# Side-chain changes in a minibinder against a RusA family endodeoxyribonuclease

The target is a RusA family crossover junction endodeoxyribonuclease from Corynebacterium.

Target sequence: MTTFFIPGHPRPQGSKRHVGNGRMIESSKHLKPWRDKCIQVMRLQNKREPINAPVKVTAEFVMPRPKRIVNPYPYQGDLDKLQRCMGDAMEQAGVLTNDSRIVRWIADKRYAHPDEQPGAHIHITQIVA

Starting binder sequence: LEAMIEFLVSQQKVALAAIKEYERQGDLGPKWQAPRDIFNDLEDIILELEPLNDAEEARRRHQ

Computed backbone of the complex, before any changes:
Amino acid sequence: MTTFFIPGHPRPQGSKRHVGNGRMIESSKHLKPWRDKCIQVMRLQNKREPINAPVKVTAEFVMPRPKRIVNPYPYQGDLDKLQRCMGDAMEQAGVLTNDSRIVRWIADKRYAHPDEQPGAHIHITQIVA
Amino acid sequence: LEAMIEFLVSQQKVALAAIKEYERQGDLGPKWQAPRDIFNDLEDIILELEPLNDAEEARRRHQ
């Protein structure tokens, strides 16, 4: 089992648009700083060889909480796009050999509690057949 | 600064109502995407302003 906490404001790896020659355009200026943070933190904390086996990833995305929320759950940041960013970051950080090794996600998005640090809590477990 | 934050929150509510109406209609094109972008941008702005407002309030209490 491998566990990380990446502090920050989780950002979606945006909708990619095909532009007629296989080229795709990233749609969010906030993504790169967040993704780079994920990679950096995981590289520093990871003490294992890249996992090349089926894994379950449990992710809790803790979004910064405004004082006056207008929806009980964060609207910002589509959950699947937060997962996409994290999968890419785990591969680039050398935690996984490839994000195609993820066969199960358990993912949640919520607002931070008062005094809770926003960020992403990540658990990675190899699946035992 | 507080009055500005209250206004921005009110605009988030307007944007959210528009988002929900387009979703009810099944219209998930650019007209639906625009108020989503507005809502999300307003949230980022509010998150930046709230610490500044807290600091301003703290200074006033020390007078």
């Amino acid at each position: 089992m491998t566990t990380f906490f990446i502090p920050g404001h989780p950002r979606p790896q945006g909708s990619k648009r095909h532009v007629g020659n296989g080229r795709m355009i990233e749609s969010s200026k906030h993504l790169k700083p967040w993704r780079d943070k994920c990679i950096q933190v995981m590289r520093l904390q990871n003490k294992r060889e890249p996992i090349n086996a089926p894994v379950k990833v449990t992710a809790e995305f803790v979004m910064p909480r405004p004082k006056r929320i207008v929806n009980p759950y964060p609207y910002q940041g589509d959950l699947d796009k937060l997962q996409r960013c994290m999968g890419d970051a785990m591969e680039q950080a050398g935690v996984l050999t490839n994000d195609s090794r993820i066969v199960r996600w358990i993912a949640d998005k919520r607002y931070a509690h008062p005094d809770e640090q926003p960020g992403a809590h990540i658990h990675i477990t190899q699946i035992v057949a | 600064l507080e009055a500005m934050i209250e206004f921005l929150v009110s605009q988030q509510k307007v944007a959210l109502a528009a988002i929900k109406e387009y979703e009810r209609q099944g219209d998930l094109g650019p007209k639906w995407q625009a108020p989503r972008d507005i809502f999300n941008d307003l949230e980022d702005i509010i998150l930046e302003l709230e610490p500044l407002n807290d600091a301003e309030e703290a200074r006033r209490r020390h007078q």

All structures and binding outcomes here are computed predictions, not experimental measurements.

## Glutamate 50 to arginine

The first candidate puts arginine in place of binder Glu50, which lies against target Pro66 and Lys67 and hydrogen bonds to the Lys67 backbone. Its predicted affinity is far lower than the starting design's. No reliable binding pose emerges. Arginine cannot accept that hydrogen bond, and target Lys67 and Arg68 probably repel it.

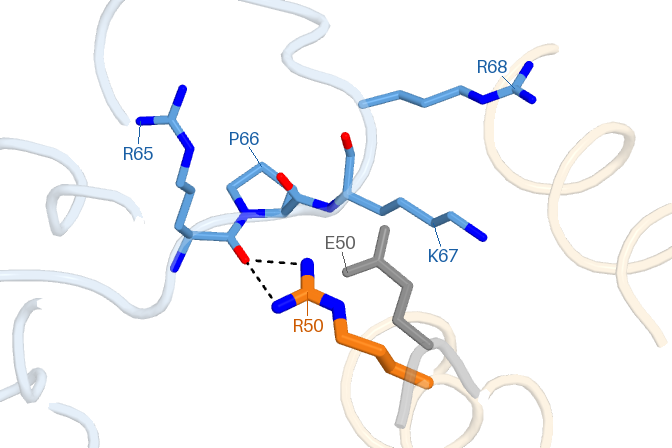
Glutamate 50 (gray) to arginine (orange), with target Arg65, Pro66, Lys67 and Arg68 in blue. The close-ups each come from a single predicted structure, whose polar contacts are dashed; the description keeps to bonds found in a majority of the models.

## Leucine 47 to tyrosine

Leu47, on the binder's second helix, touches target Pro64 and Pro66 and becomes tyrosine. Predicted affinity is compromised. Tyrosine keeps only Pro64, and binder Glu43 and Glu50 also lose Pro66, while contacts around target Arg68 rearrange. The larger ring probably disturbs the fit along this loop.

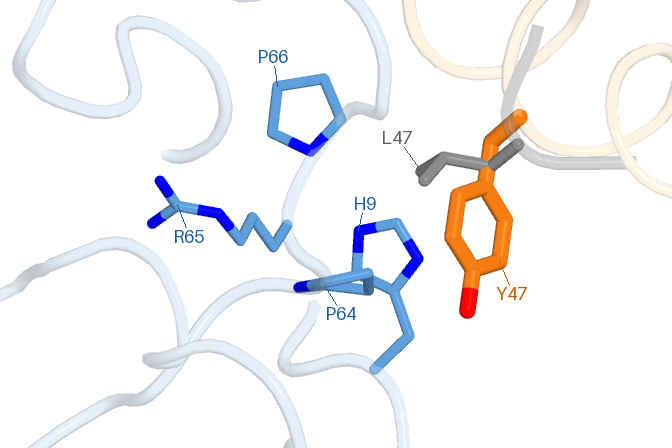
Leucine 47 to tyrosine, with target His9, Pro64, Arg65 and Pro66.

## Isoleucine 46 to proline

Binder Ile46, which only grazes target Pro66, becomes proline. Given this change, binding is expected to be greatly diminished. The binder can no longer be placed with confidence. Proline lacks a backbone amide hydrogen and probably distorts the second helix, which carries much of the interface.

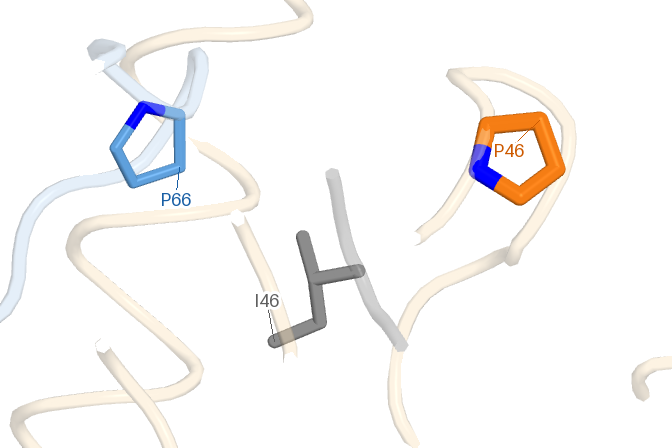
Isoleucine 46 to proline, overlaid on the earlier design's pose beside target Pro66.

## Isoleucine 19 to arginine

Arginine replaces Ile19, on the binder's first helix and in marginal contact with target Tyr75. The prediction flags a loss of affinity. Arginine touches Tyr75 just as lightly, so the contacts do not explain the result.

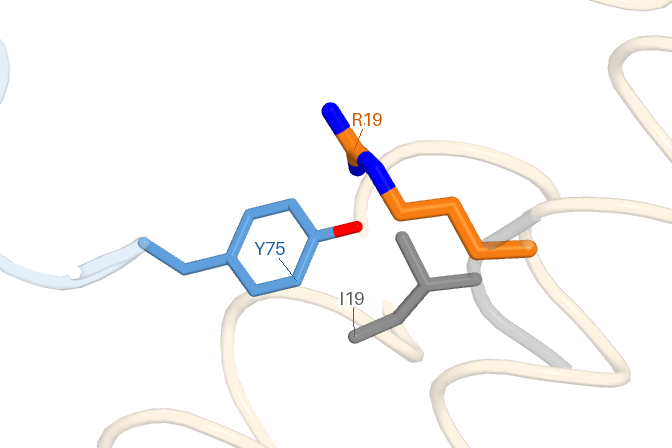
Isoleucine 19 to arginine, with target Tyr75.

## Arginine 36 to tryptophan

Binder Arg36, which forms a salt bridge from the second helix to target Asp78, becomes tryptophan. The change is predicted to be strongly affinity-reducing. No dependable pose remains. The salt bridge cannot form, but the difficulty may lie in accommodating the bulky indole.

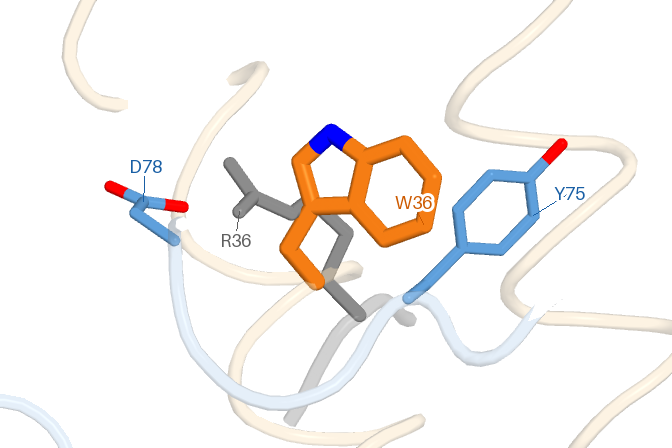
Arginine 36 to tryptophan, with target Tyr75 and Asp78.

## Asparagine 40 to tyrosine

Tyrosine replaces binder Asn40, which meets target Gln76 through packing and a backbone hydrogen bond. Judged against the running best, the modelled hold is looser. Tyrosine retains both interactions, touches target Tyr75 and hydrogen bonds to its backbone. These added contacts leave the loss unexplained.

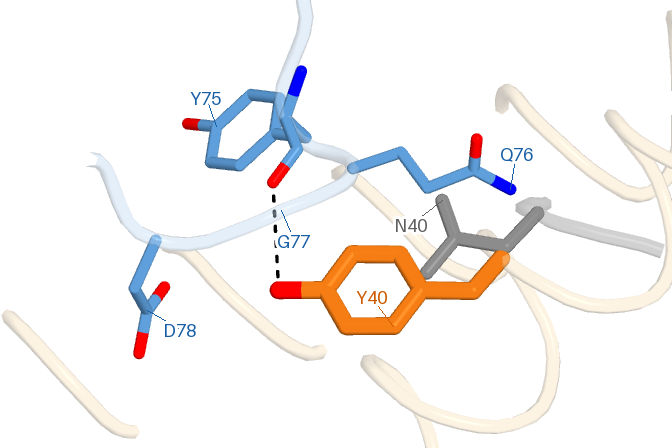
Asparagine 40 to tyrosine, with target Tyr75, Gln76, Gly77 and Asp78.

## Leucine 16 to asparagine

Leu16, on the binder's first helix, rests on target Val70 and Tyr75 and becomes asparagine. Predicted affinity is higher, and this candidate becomes the running best. Asparagine keeps both contacts and hydrogen bonds to Tyr75, suggesting that a small polar group suits this partly polar surface. Binder Lys20 gains a hydrogen bond to target Asn71 and binder Asn40 reaches Tyr75, while binder Glu2 loses its salt bridge to target Arg68.

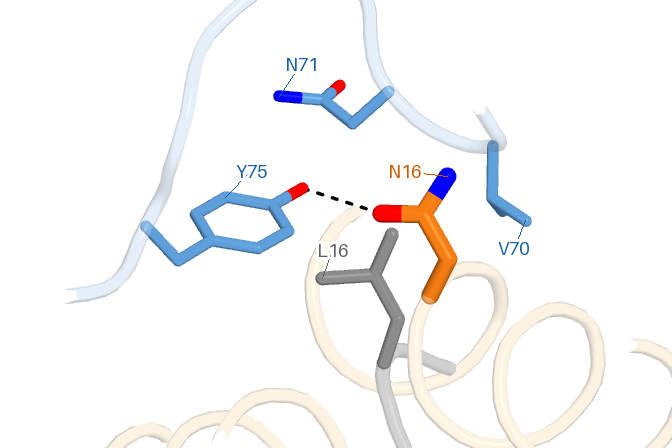
Leucine 16 to asparagine, with target Val70, Asn71 and Tyr75.

## Glutamate 50 to threonine

Threonine replaces binder Glu50, which contacts target Pro66 and Lys67 and bonds to the latter's backbone. Computed affinity is reduced. Threonine retains only the Lys67 packing, and binder Glu43 also loses Pro66. The side chain is probably too short to reproduce glutamate's hydrogen bond.

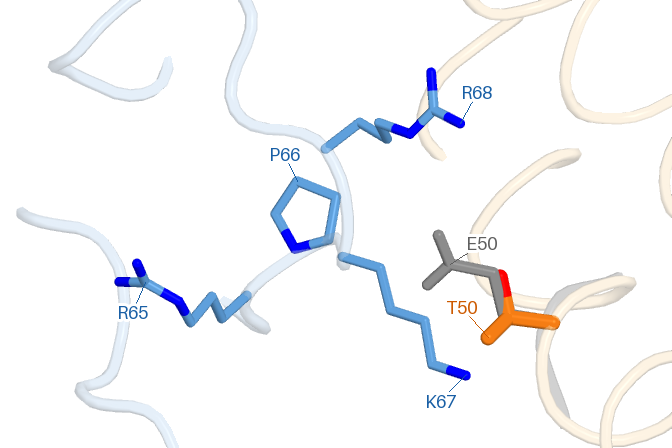
Glutamate 50 to threonine, with target Arg65, Pro66, Lys67 and Arg68.

## Arginine 36 to isoleucine

Binder Arg36, now touching target Tyr75 as well as pairing with Asp78, becomes isoleucine. With this change, expected binding is essentially unaltered, and the running best stays. Isoleucine keeps Tyr75, but the Asp78 bridge disappears, as does that between binder Glu6 and target Arg68. Charge here thus seems dispensable, pointing to size or shape as tryptophan's problem.

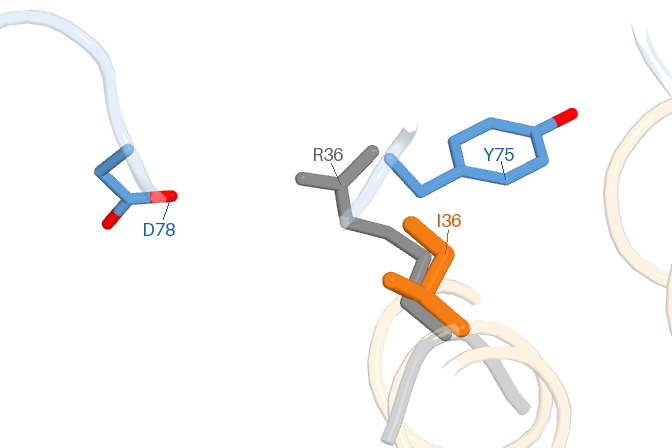
Arginine 36 to isoleucine, with target Tyr75 and Asp78.

## Glutamate 6 to arginine

Arginine replaces Glu6, which forms a salt bridge from the binder's first helix to target Arg68. The prediction signals little effect on affinity, and the change is not kept. The two arginines lie together despite their like charges, perhaps because solvent screens the repulsion.

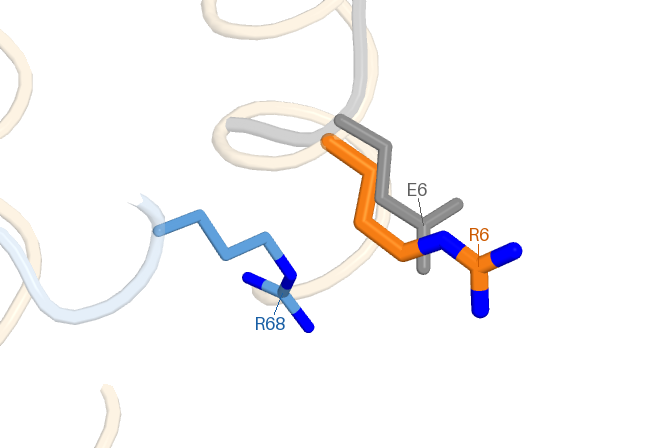
Glutamate 6 to arginine, with target Arg68.

## Lysine 20 to tryptophan

Binder Lys20, hydrogen bonded to target Asn71, becomes tryptophan. The prediction classes this change as affinity-reducing. Tryptophan bonds to target Tyr75 instead. Flexible lysine may reach Asn71 in a way the rigid ring cannot, and the substitute bond apparently does not compensate.

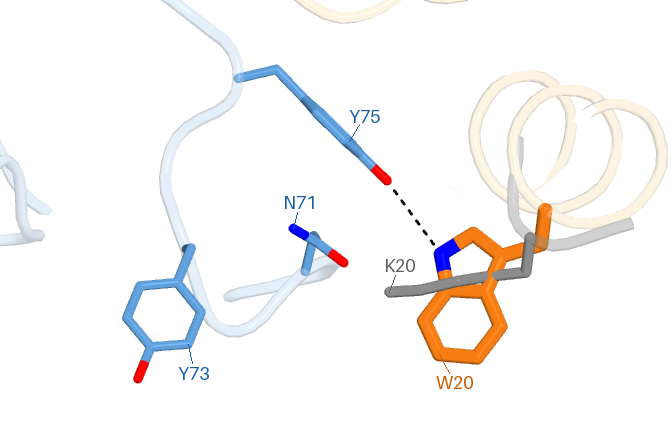
Lysine 20 to tryptophan, with target Asn71, Tyr73 and Tyr75.

## Phenylalanine 39 to alanine

Phe39, on the binder's second helix, sits against target Val70 and Tyr75 and is cut back to alanine. Relative to the running best, the modelled hold is much looser. Alanine makes no lasting contact, binder Asn16 loses Val70 and its Tyr75 hydrogen bond, and binder Ile19 leaves Tyr75. Binder Asp37 and Asp41 pick up target Arg17. The phenyl ring probably anchors the surrounding cluster.

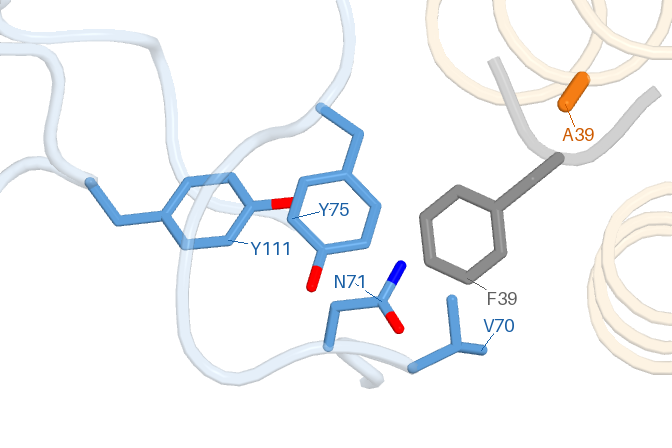
Phenylalanine 39 to alanine, with target Val70, Asn71, Tyr75 and Tyr111.

## Glutamate 43 to tyrosine

Tyrosine replaces binder Glu43, which touches target Pro66 and Tyr111 and hydrogen bonds to the latter. Predicted affinity is higher than that of the running best, and the change is carried forward. Tyrosine keeps both packing contacts, adds target His9, Pro64 and Gln76, and hydrogen bonds to the Pro64 backbone instead. Binder Leu47 loses Pro66. The ring likely fills space that glutamate leaves open, with its hydroxyl fixing the orientation.

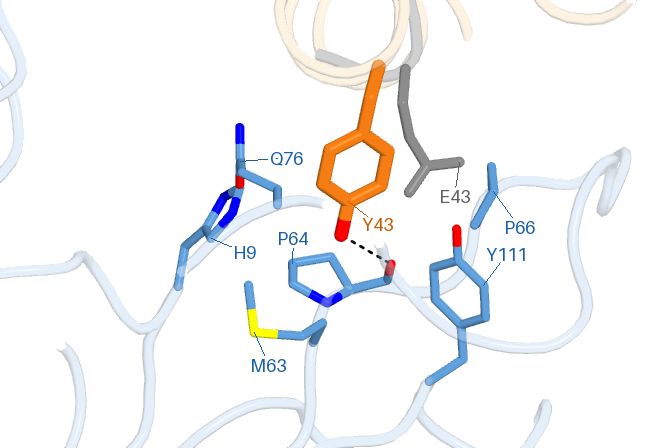
Glutamate 43 to tyrosine, with target His9, Met63, Pro64, Pro66, Gln76 and Tyr111.

## Glutamine 33 to asparagine

Binder Gln33, a second-helix residue without persistent target contact, is shortened to asparagine. Computed affinity is compromised. Asparagine has no lasting partner either, so contacts offer no explanation, though its lower helix propensity may contribute.

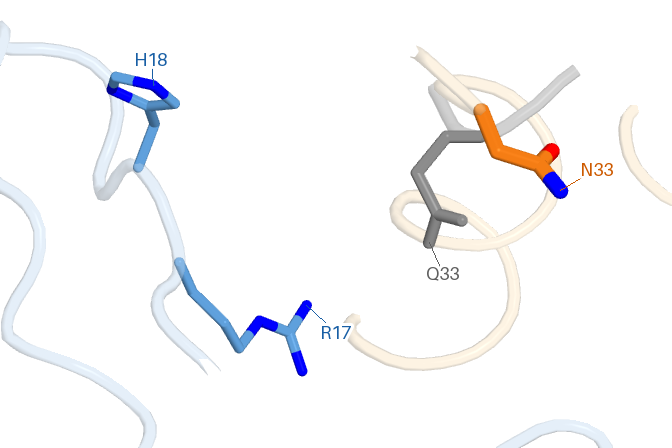
Glutamine 33 to asparagine, with target Arg17 and His18.

## Glutamate 6 to isoleucine

Binder Glu6, paired with target Arg68, becomes isoleucine. Given this change, binding is expected to stay about the same, and glutamate is retained. Isoleucine merely brushes Arg68, again suggesting that this salt bridge contributes little.

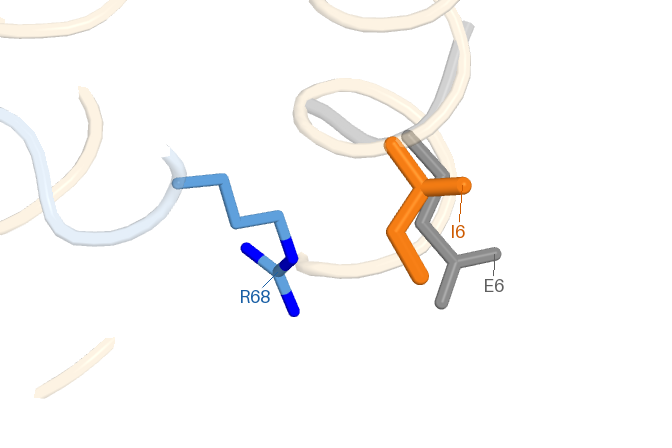
Glutamate 6 to isoleucine, with target Arg68.

## Glutamate 50 to aspartate

Aspartate replaces binder Glu50, which still lies on target Pro66 and Lys67 and bonds to the Lys67 backbone. The prediction flags a large affinity loss. Aspartate loses Pro66, touches Lys67 with a hydrogen bond between backbones, and pairs with target Arg68. The pose shifts: despite some new contacts, binder Asn16 and Lys20 lose their respective bonds to target Tyr75 and Asn71. Since charge is conserved, glutamate's reach appears to matter.

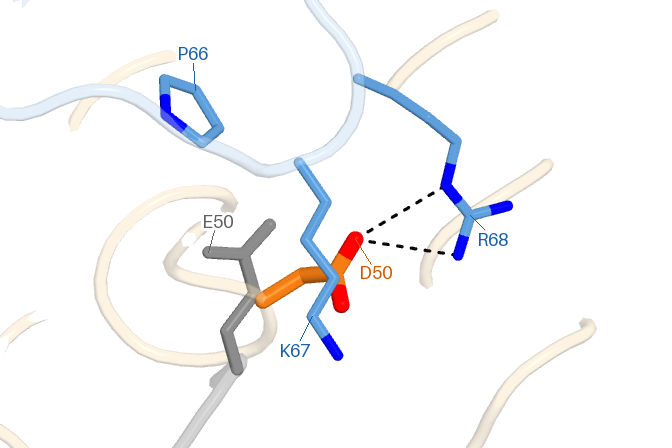
Glutamate 50 to aspartate, with target Pro66, Lys67 and Arg68.

## Final design

The overall best combines leucine 16 to asparagine with glutamate 43 to tyrosine. It is predicted to bind far better than the starting design, with a confidently modelled interface.

Final binder sequence: LEAMIEFLVSQQKVANAAIKEYERQGDLGPKWQAPRDIFNDLYDIILELEPLNDAEEARRRHQ

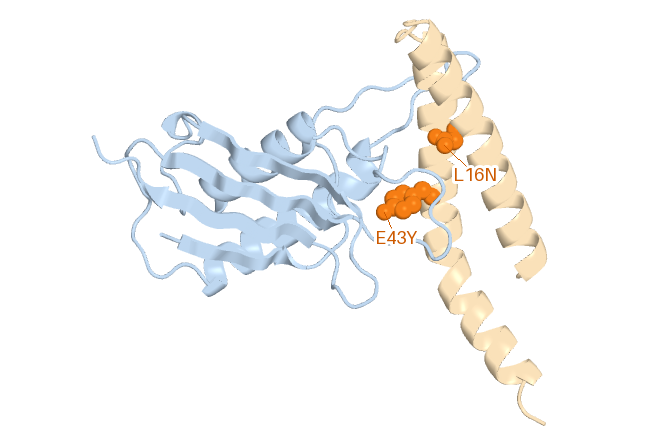
The final complex, with the target pale blue, the binder pale orange, and binder Asn16 and Tyr43 as orange spheres.

## What the target wants from a binder

The predictions favor a binder that covers two neighboring patches. At target Val70, Asn71 and Tyr75, they favor an aromatic anchor at binder position 39, supported by hydrogen bonds from binder Asn16 and Lys20. Along target Pro64 to Lys67, they favor tyrosine at binder position 43, leucine over tyrosine at 47, and glutamate at 50, long enough to reach the target backbone. The salt bridges from binder positions 6 and 36 appear replaceable.

They disfavor removing the ring at binder position 39, shortening or reversing the charge of 50, and placing proline at 46. Tryptophan at 20 or 36, tyrosine at 40, arginine at 19 and asparagine at 33 also lower predicted affinity, so neither extra bulk nor extra contacts alone ensure a gain.